# Reading a minibinder interface on a Xanthomonas AraC/XylS domain

The target comes from an AraC/XylS-type helix-turn-helix protein of Xanthomonas phaseoli, a family known for regulating transcription.

Target sequence: MPSSETVPLTVVQSVNRALDYIEVNLAGQLSLSLIAGAACVSPFHFQRMFRAVMGETPHAFVLRRRLENALGDISQRSRSPLTDIALSRGFS

Starting binder, a helical design of 86 residues: PPTLAELVDQAEENVASAIRRLARRGPDPARIEEARELARRAIERARRLAEAGDEEELERFLSRLGKAILSANLEEFQQMLESLLG

Predicted starting complex, target first:
């Protein structure tokens, strides 16, 4: 469980804007300056703020979310077909 | 500086945005509606604190709500709101 430490409302607002921007644009172009702009803070302050409240850098978060999203796509595409693919590879 | 009511309005916008963000990840509609109901209760409580002029308690409540807003998934969001509402 995350700690019960408090987070200032202004920081919550900024990070929430960044998170929303990241999720909306996850498949497209994401730069630190675009993300920080969505949070209405400079990129330098954004990185420090984001790491402090999220526990990872914006870059690491984006990479992790992209990986999770890609794994979700594979799982969806493989509900039936992955089982079939595994079986078909077994007869080769 | 924002009034207490303006702080609650801002928190309500942040919660709505968080729910939209968390809904993008494909949870079923029933779980989304449960999360919305918890969010409504949290905002209603914040509104009562603001109307009562309880600045310190409102700030503490909104800070804890803020942690929920930054949740990674809907399950964490719901758990944190349930804890917040007691």
């Amino acid at each position: 469980m995350p700690s019960s430490e408090t987070v200032p409302l202004t920081v919550v607002q900024s990070v929430n804007r960044a998170l929303d921007y990241i999720e909306v644009n996850l498949a497209g172009q994401l730069s630190l300056s675009l993300i920080a702009g969505a949070a209405c803070v400079s990129p330098f302050h954004f990185q420090r703020m984001f790491r402090a409240v999220m526990g990872e850098t914006p870059h690491a978060f984006v990479l992790r979310r992209r990986l999770e999203n890609a794994l979700g796509d594979i799982s969806q595409r493989s509900r039936s077909p992955l089982t079939d693919i595994a079986l078909s590879r077994g007869f080769s | 500086p924002p009034t207490l009511a303006e702080l609650v309005d801002q928190a309500e916008e942040n919660v709505a945005s968080a729910i939209r963000r968390l809904a993008r990840r494909g949870p079923d509609p029933a779980r989304i509606e449960e999360a919305r109901e918890l969010a409504r209760r949290a905002i209603e409580r914040a509104r009562r604190l603001a109307e009562a002029g309880d600045e310190e308690e409102l700030e503490r409540f909104l800070s804890r709500l803020g942690k929920a807003i930054l949740s990674a998934n809907l399950e964490e969001f719901q758990q944190m709101l349930e804890s917040l509402l007691g």

The site covers the target's N-terminal loop, the helix from L9 to E23, the stretch from A52 to G55, and R65 and E68. Every structure here is a computed model, and every outcome is a prediction drawn from it, not a measurement.

Each variant is built on the current lead, initially the starting binder, and compared with it. Residues belong to the binder unless marked as the target's.

## 1. G66Y

Would you expect G66Y to help this binder engage the target?

Result: No, it is predicted to hinder engagement severely. G66, in helix 3, only grazes target V12, and with tyrosine there the model finds no reliable placement for the binder. Glycine has no side chain, so it probably allows a close approach that a bulky ring obstructs.

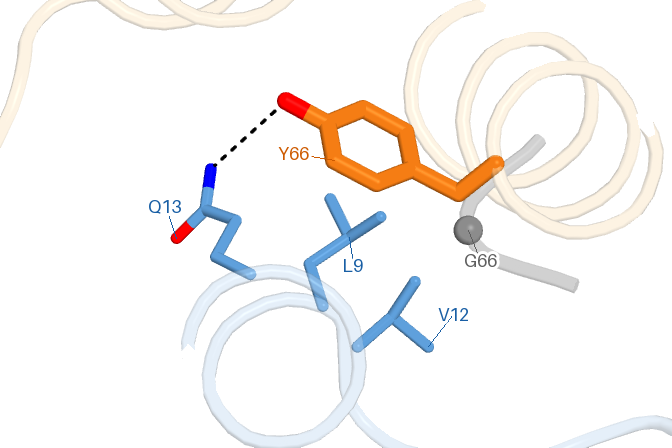
G66Y near target L9, V12 and Q13, with the old side chain gray, the new one orange and target residues blue. Here and below, any dashes link polar atoms that lie close in one sampled model; a bond that most other predictions lack is treated as absent in the text.

## 2. E51R

Assume E51R is introduced. Is binding to the target predicted to drop?

Result: No, it is predicted to stay about level. Neither glutamate nor arginine at this helix 2 position holds a contact with the target, which may be why the charge reversal is tolerated. Elsewhere, S63 gains a hydrogen bond to the backbone of target E5. The current lead is unchanged.

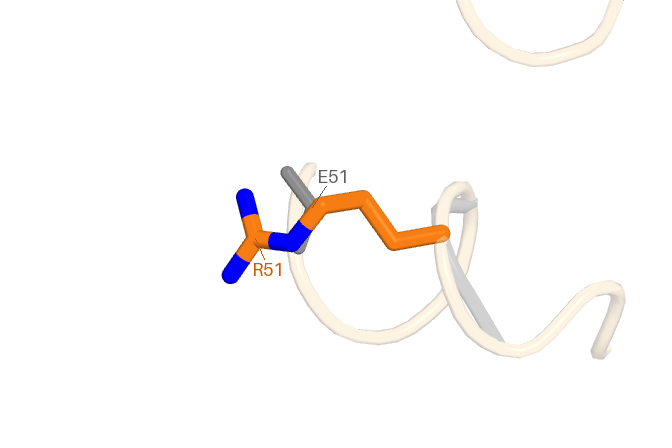
E51R, with the old binder laid onto the new pose and no target residue close enough to draw.

## 3. N14S/K67R

Is N14S/K67R deleterious to binding?

Result: No, it is predicted to be roughly neutral. In helix 1, serine keeps the backbone hydrogen bond that N14 makes with target N16 but loses the packing against target Q13. In helix 3, K67 bonds to the backbone of target S3 and rests on target S4, whereas arginine lies against target V7. Gains and losses may cancel, and neither replacement is kept.

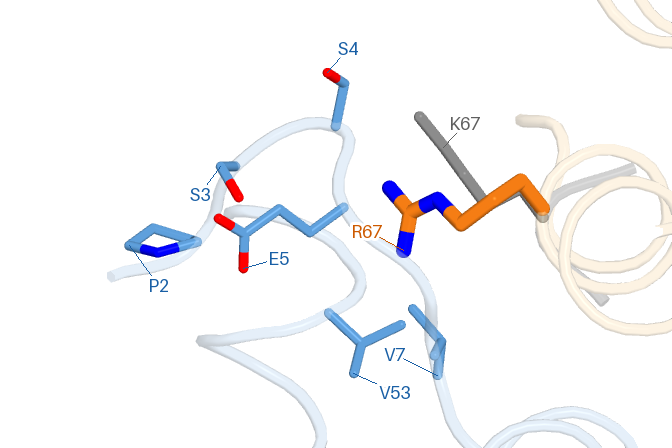
K67R beside the target's N-terminal residues P2 to E5, along with V7 and V53.

## 4. L62Y/G66F

I need a binder at least as good as the current lead. Does L62Y/G66F clear that bar?

Result: No, it is predicted to fall short. L62 and G66 lightly brush target L9 and V12, respectively, and with two aromatic rings in their place the binder has no dependable pose. Crowding at position 66 would fit both this variant and G66Y, although the effect of L62Y cannot be separated.

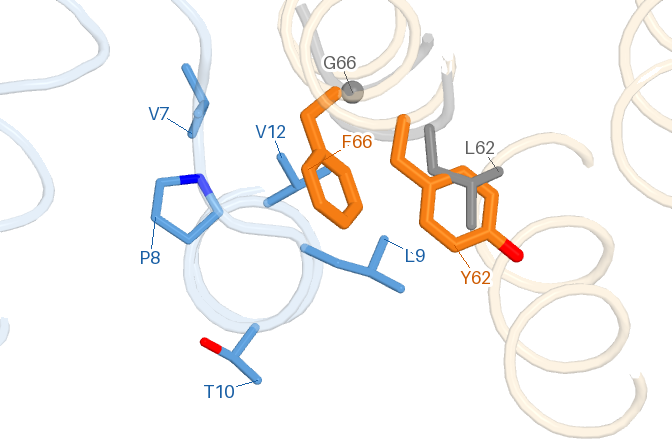
L62Y/G66F laid onto the earlier design's pose, near target V7, L9 and V12.

## 5. N14I

Can you tell me whether N14I improves or worsens binding?

Result: It greatly improves predicted binding. N14 packs against target Q13 and makes a backbone hydrogen bond with target N16. Isoleucine keeps the Q13 contact and also reaches target L9, which A11 now meets too. A branched, nonpolar side chain probably covers this exposed leucine better than asparagine or serine can. This variant becomes the current lead.

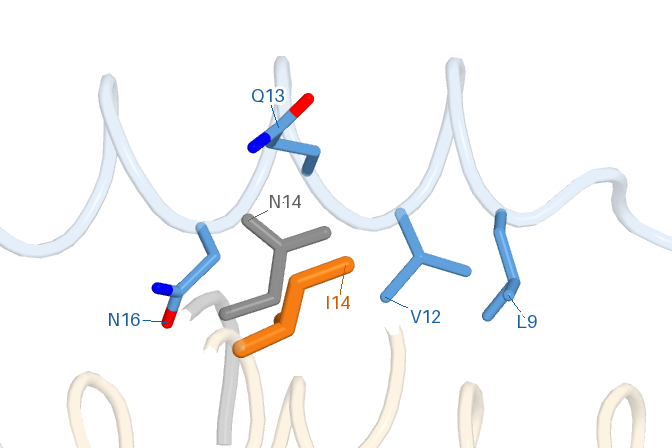
N14I among target L9, V12, Q13 and N16.

## 6. E44R/S71R

Would you expect E44R/S71R to help the binder engage the target?

Result: Yes, it is predicted to help. Position 44 stays out of contact before and after. S71 has no lasting partner either, but the longer arginine hydrogen-bonds to the backbone of target V53 and lies against target M54.

Elsewhere, I14 picks up target V12 and R21 forms a salt bridge with target D20. R24 loses target V24, and I69 loses target V12 and N16. The reach of R71 is a plausible source of the gain, but neither replacement is tested alone. Both join N14I in the current lead.

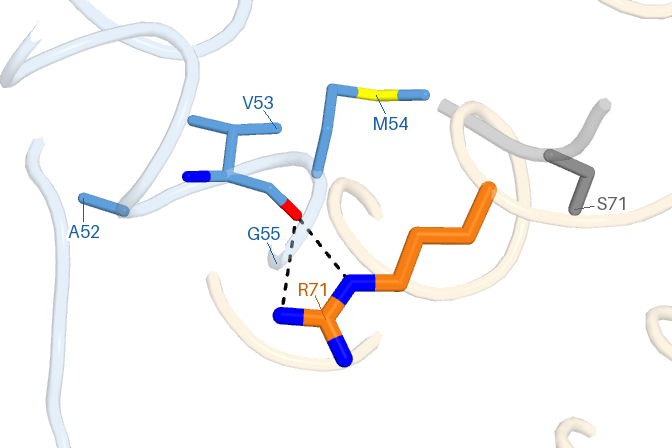
S71R next to target A52, V53, M54 and G55.

## 7. S17R/A72D

Suppose S17R/A72D is introduced. Is binding predicted to drop?

Result: Yes, it is predicted to drop steeply. S17 hydrogen-bonds to target N16, while A72 sits in a loop without a steady partner. The variant cannot be placed convincingly on the target. Arginine may be too large for serine's spot, but this pair does not show which replacement is responsible.

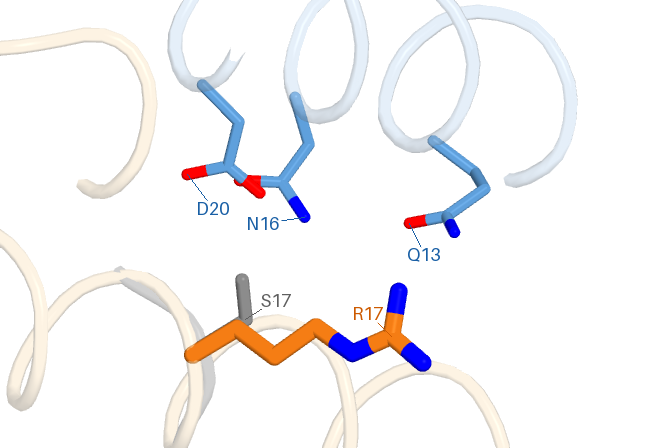
S17R laid onto the earlier design's pose, near target Q13, N16 and D20.

## 8. L70A

Is L70A deleterious to binding?

Result: Yes, it is predicted to be highly deleterious. L70, in helix 3, nestles among target V12, V15, N16, L19 and V53, a mostly hydrophobic patch. With alanine, no reliable pose remains. A lone methyl group presumably cannot fill the space, which suggests that this leucine is a central anchor.

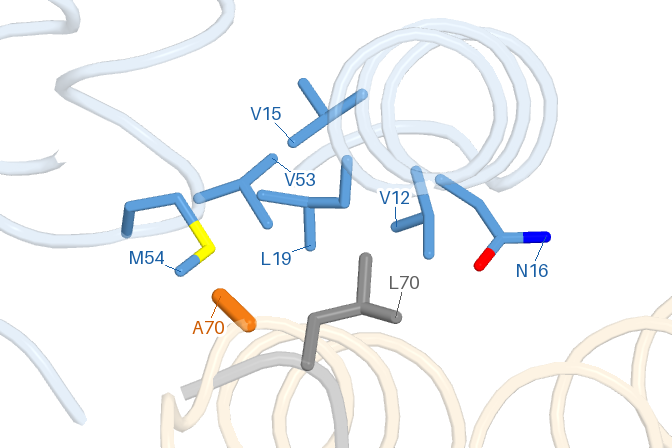
L70A laid onto the earlier design's pose, facing target V12, V15, N16, L19, V53 and M54.

## 9. L7Q

Does L7Q at least match the current lead?

Result: No, its predicted binding is weaker. Leucine and glutamine both just skim target L9, so the differences lie elsewhere. I14 loses target L9, S63 loses target V7, and K67 loses target V53. New contacts of Q10 with target L9, E59 with target T6, and A72 with target F61 apparently do not compensate. A polar residue here may subtly change how the helices sit.

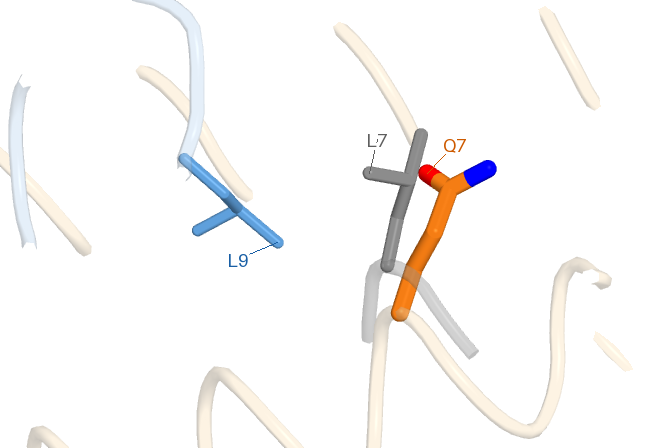
L7Q beside target L9.

## 10. A72D

Does A72D on its own improve or worsen binding?

Result: It worsens predicted binding by a wide margin. Neither alanine nor aspartate holds a target contact, yet the binder shifts. I14 comes away from target L9 and V12, and S63 from target V7. The contacts do not explain why it moves. This replacement could account for the S17R/A72D outcome by itself, leaving the effect of S17R unknown.

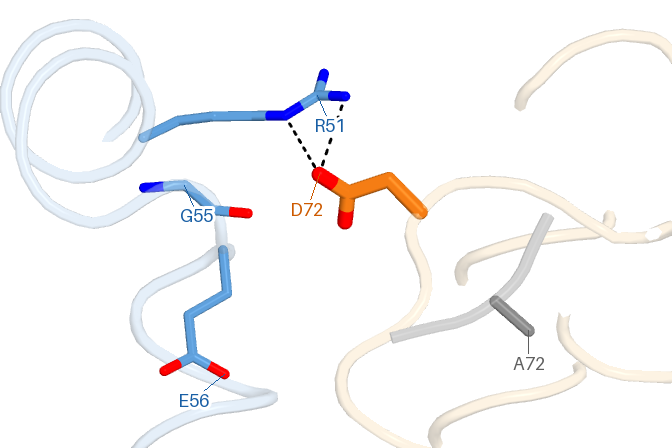
A72D near target R51, G55 and E56, with the old binder laid onto the new pose.

## 11. E34V/E82R

Would you expect E34V/E82R to help engagement?

Result: No, it is predicted to hinder it badly. E34 in helix 2 and E82 in helix 4 have no lasting target contacts, yet the variant lacks a credible pose. Losing two negative charges might disturb the binder's own fold, but the interface offers no explanation.

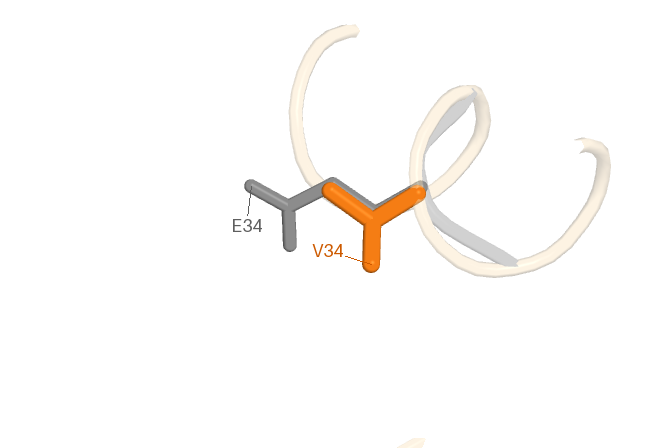
E34V laid onto the earlier design's pose, with no target residue close enough to draw.

## 12. R64K

Assume R64K is introduced. Is binding predicted to drop?

Result: Yes, it is predicted to fall sharply. R64, in helix 3, has no steady target partner, and lysine preserves its charge, yet the binder's placement becomes uncertain. The contacts leave this unexplained, though arginine's greater capacity for hydrogen bonding could matter within the binder.

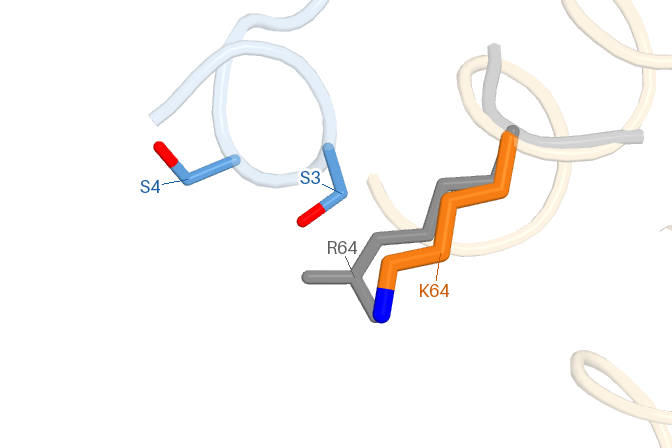
R64K laid onto the earlier design's pose, near target S3 and S4.

## 13. L7F/A11D

Is L7F/A11D deleterious to binding?

Result: Yes, strongly so in the prediction. L7 grazes target L9 and A11 sits against it, and the variant has no trustworthy pose. Aspartate would press a charge against a nonpolar side chain, while phenylalanine adds bulk nearby. Either or both could be responsible.

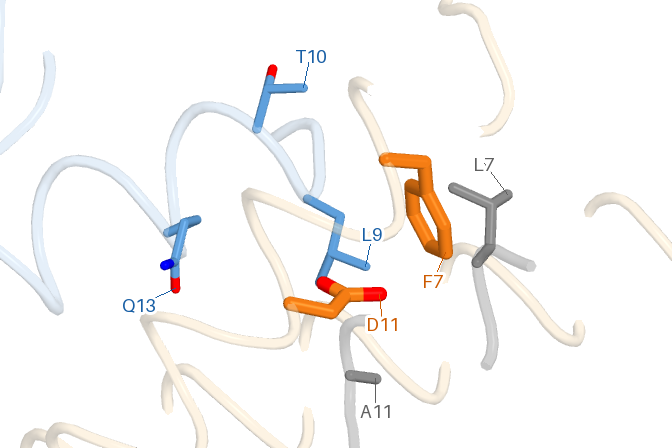
L7F/A11D laid onto the earlier design's pose, beside target L9, T10 and Q13.

## 14. R21E/G66P

I need a binder at least as good as the current lead. Does R21E/G66P qualify?

Result: No, it is predicted to fall far short. R21 hydrogen-bonds to target N16, packs along target L19 and E23, and forms a salt bridge with target D20. G66 lightly touches target V12. The variant yields no reliable pose. Glutamate would face acidic neighbors and proline could distort helix 3, so both are suspects.

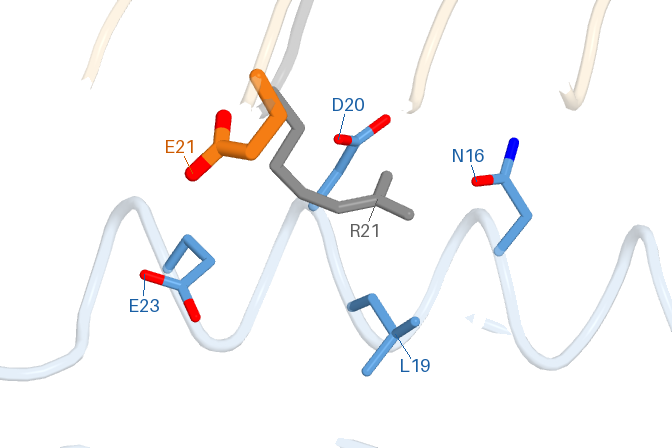
R21E from the R21E/G66P variant, laid onto the earlier design's pose near target N16, L19, D20 and E23.

## 15. R21E

Can you tell me whether R21E alone improves or worsens binding?

Result: It worsens predicted binding greatly. Even with G66 intact, the model cannot settle on a pose. Glutamate cannot reproduce arginine's salt bridge with target D20, and it probably adds repulsion from target D20 and E23.

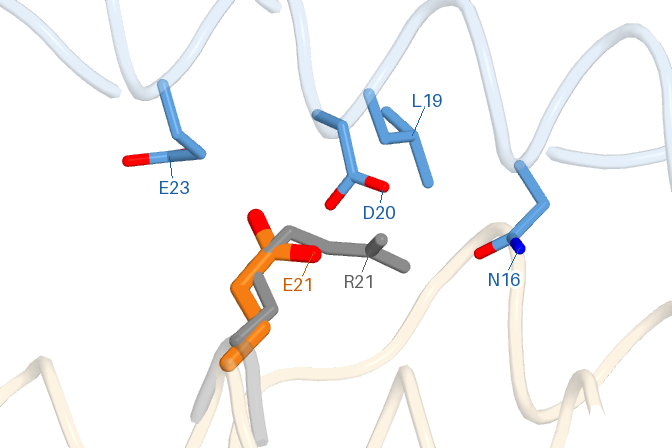
R21E laid onto the earlier design's pose, facing target N16, L19, D20 and E23.

## 16. R21Q

Would you expect R21Q to help the binder engage the target?

Result: No, it is predicted to be a major hindrance. Glutamine is uncharged and can hydrogen-bond, yet it too leaves no dependable pose. Repulsion alone therefore cannot explain both replacements at this position. Arginine's positive charge, its reach along target L19 and E23, or both seem to be needed.

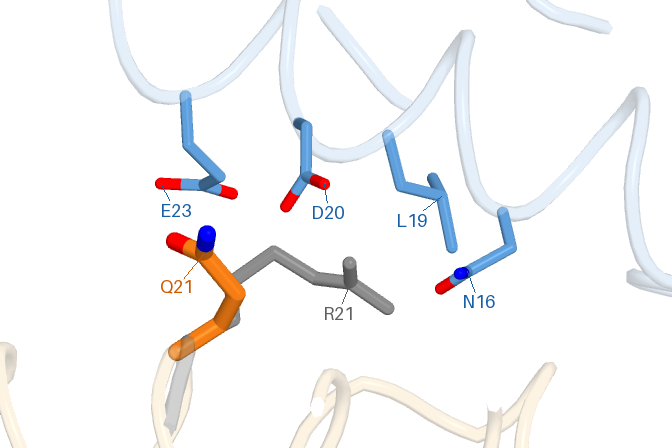
R21Q laid onto the earlier design's pose, facing target N16, L19, D20 and E23.

## What this target wants from a binder

The best design overall carries N14I/E44R/S71R. It is predicted to bind far better than the starting binder, with a confidently modeled interface.

Final sequence: PPTLAELVDQAEEIVASAIRRLARRGPDPARIEEARELARRAIRRARRLAEAGDEEELERFLSRLGKAILRANLEEFQQMLESLLG

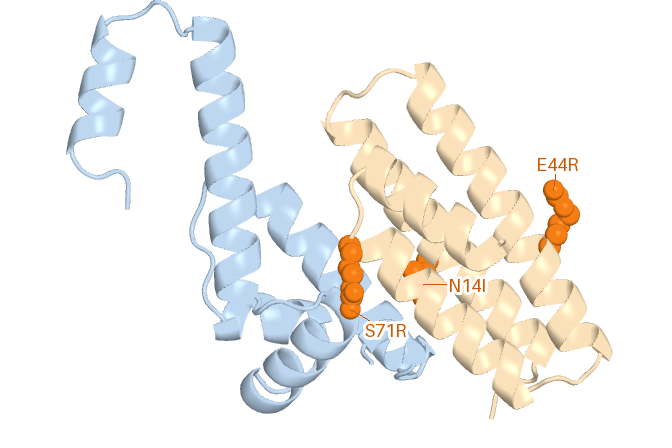
The final complex, with the target pale blue, the binder pale orange and side chains that differ from the start as orange spheres.

The predictions favor a hydrophobic center built from helices 1 and 3. L70 fills the patch around target V12, V15, L19 and V53. Position 14 does best with the branched, nonpolar isoleucine, which covers target L9 and V12, while A11 and L62 also meet target L9.

Around that center, the models favor polar side chains with specific partners. Arginine at 21 has the strongest support, pairing with target D20 and bonding to target N16. In the final model, R24 also pairs with target D20, S17 bonds to target N16, and S63 and K67 hold the backbone of the target's N-terminal loop. R71 reaches target V53 and M54, though its benefit is seen only together with E44R.

The predictions argue against shrinking L70, exchanging R21 for glutamate or glutamine, or placing a bulky ring at 66, glutamine at 7 or aspartate at 72. They also call for care at positions without steady target contacts: E51R is tolerated, but R64K and E34V/E82R are both predicted to cost a great deal.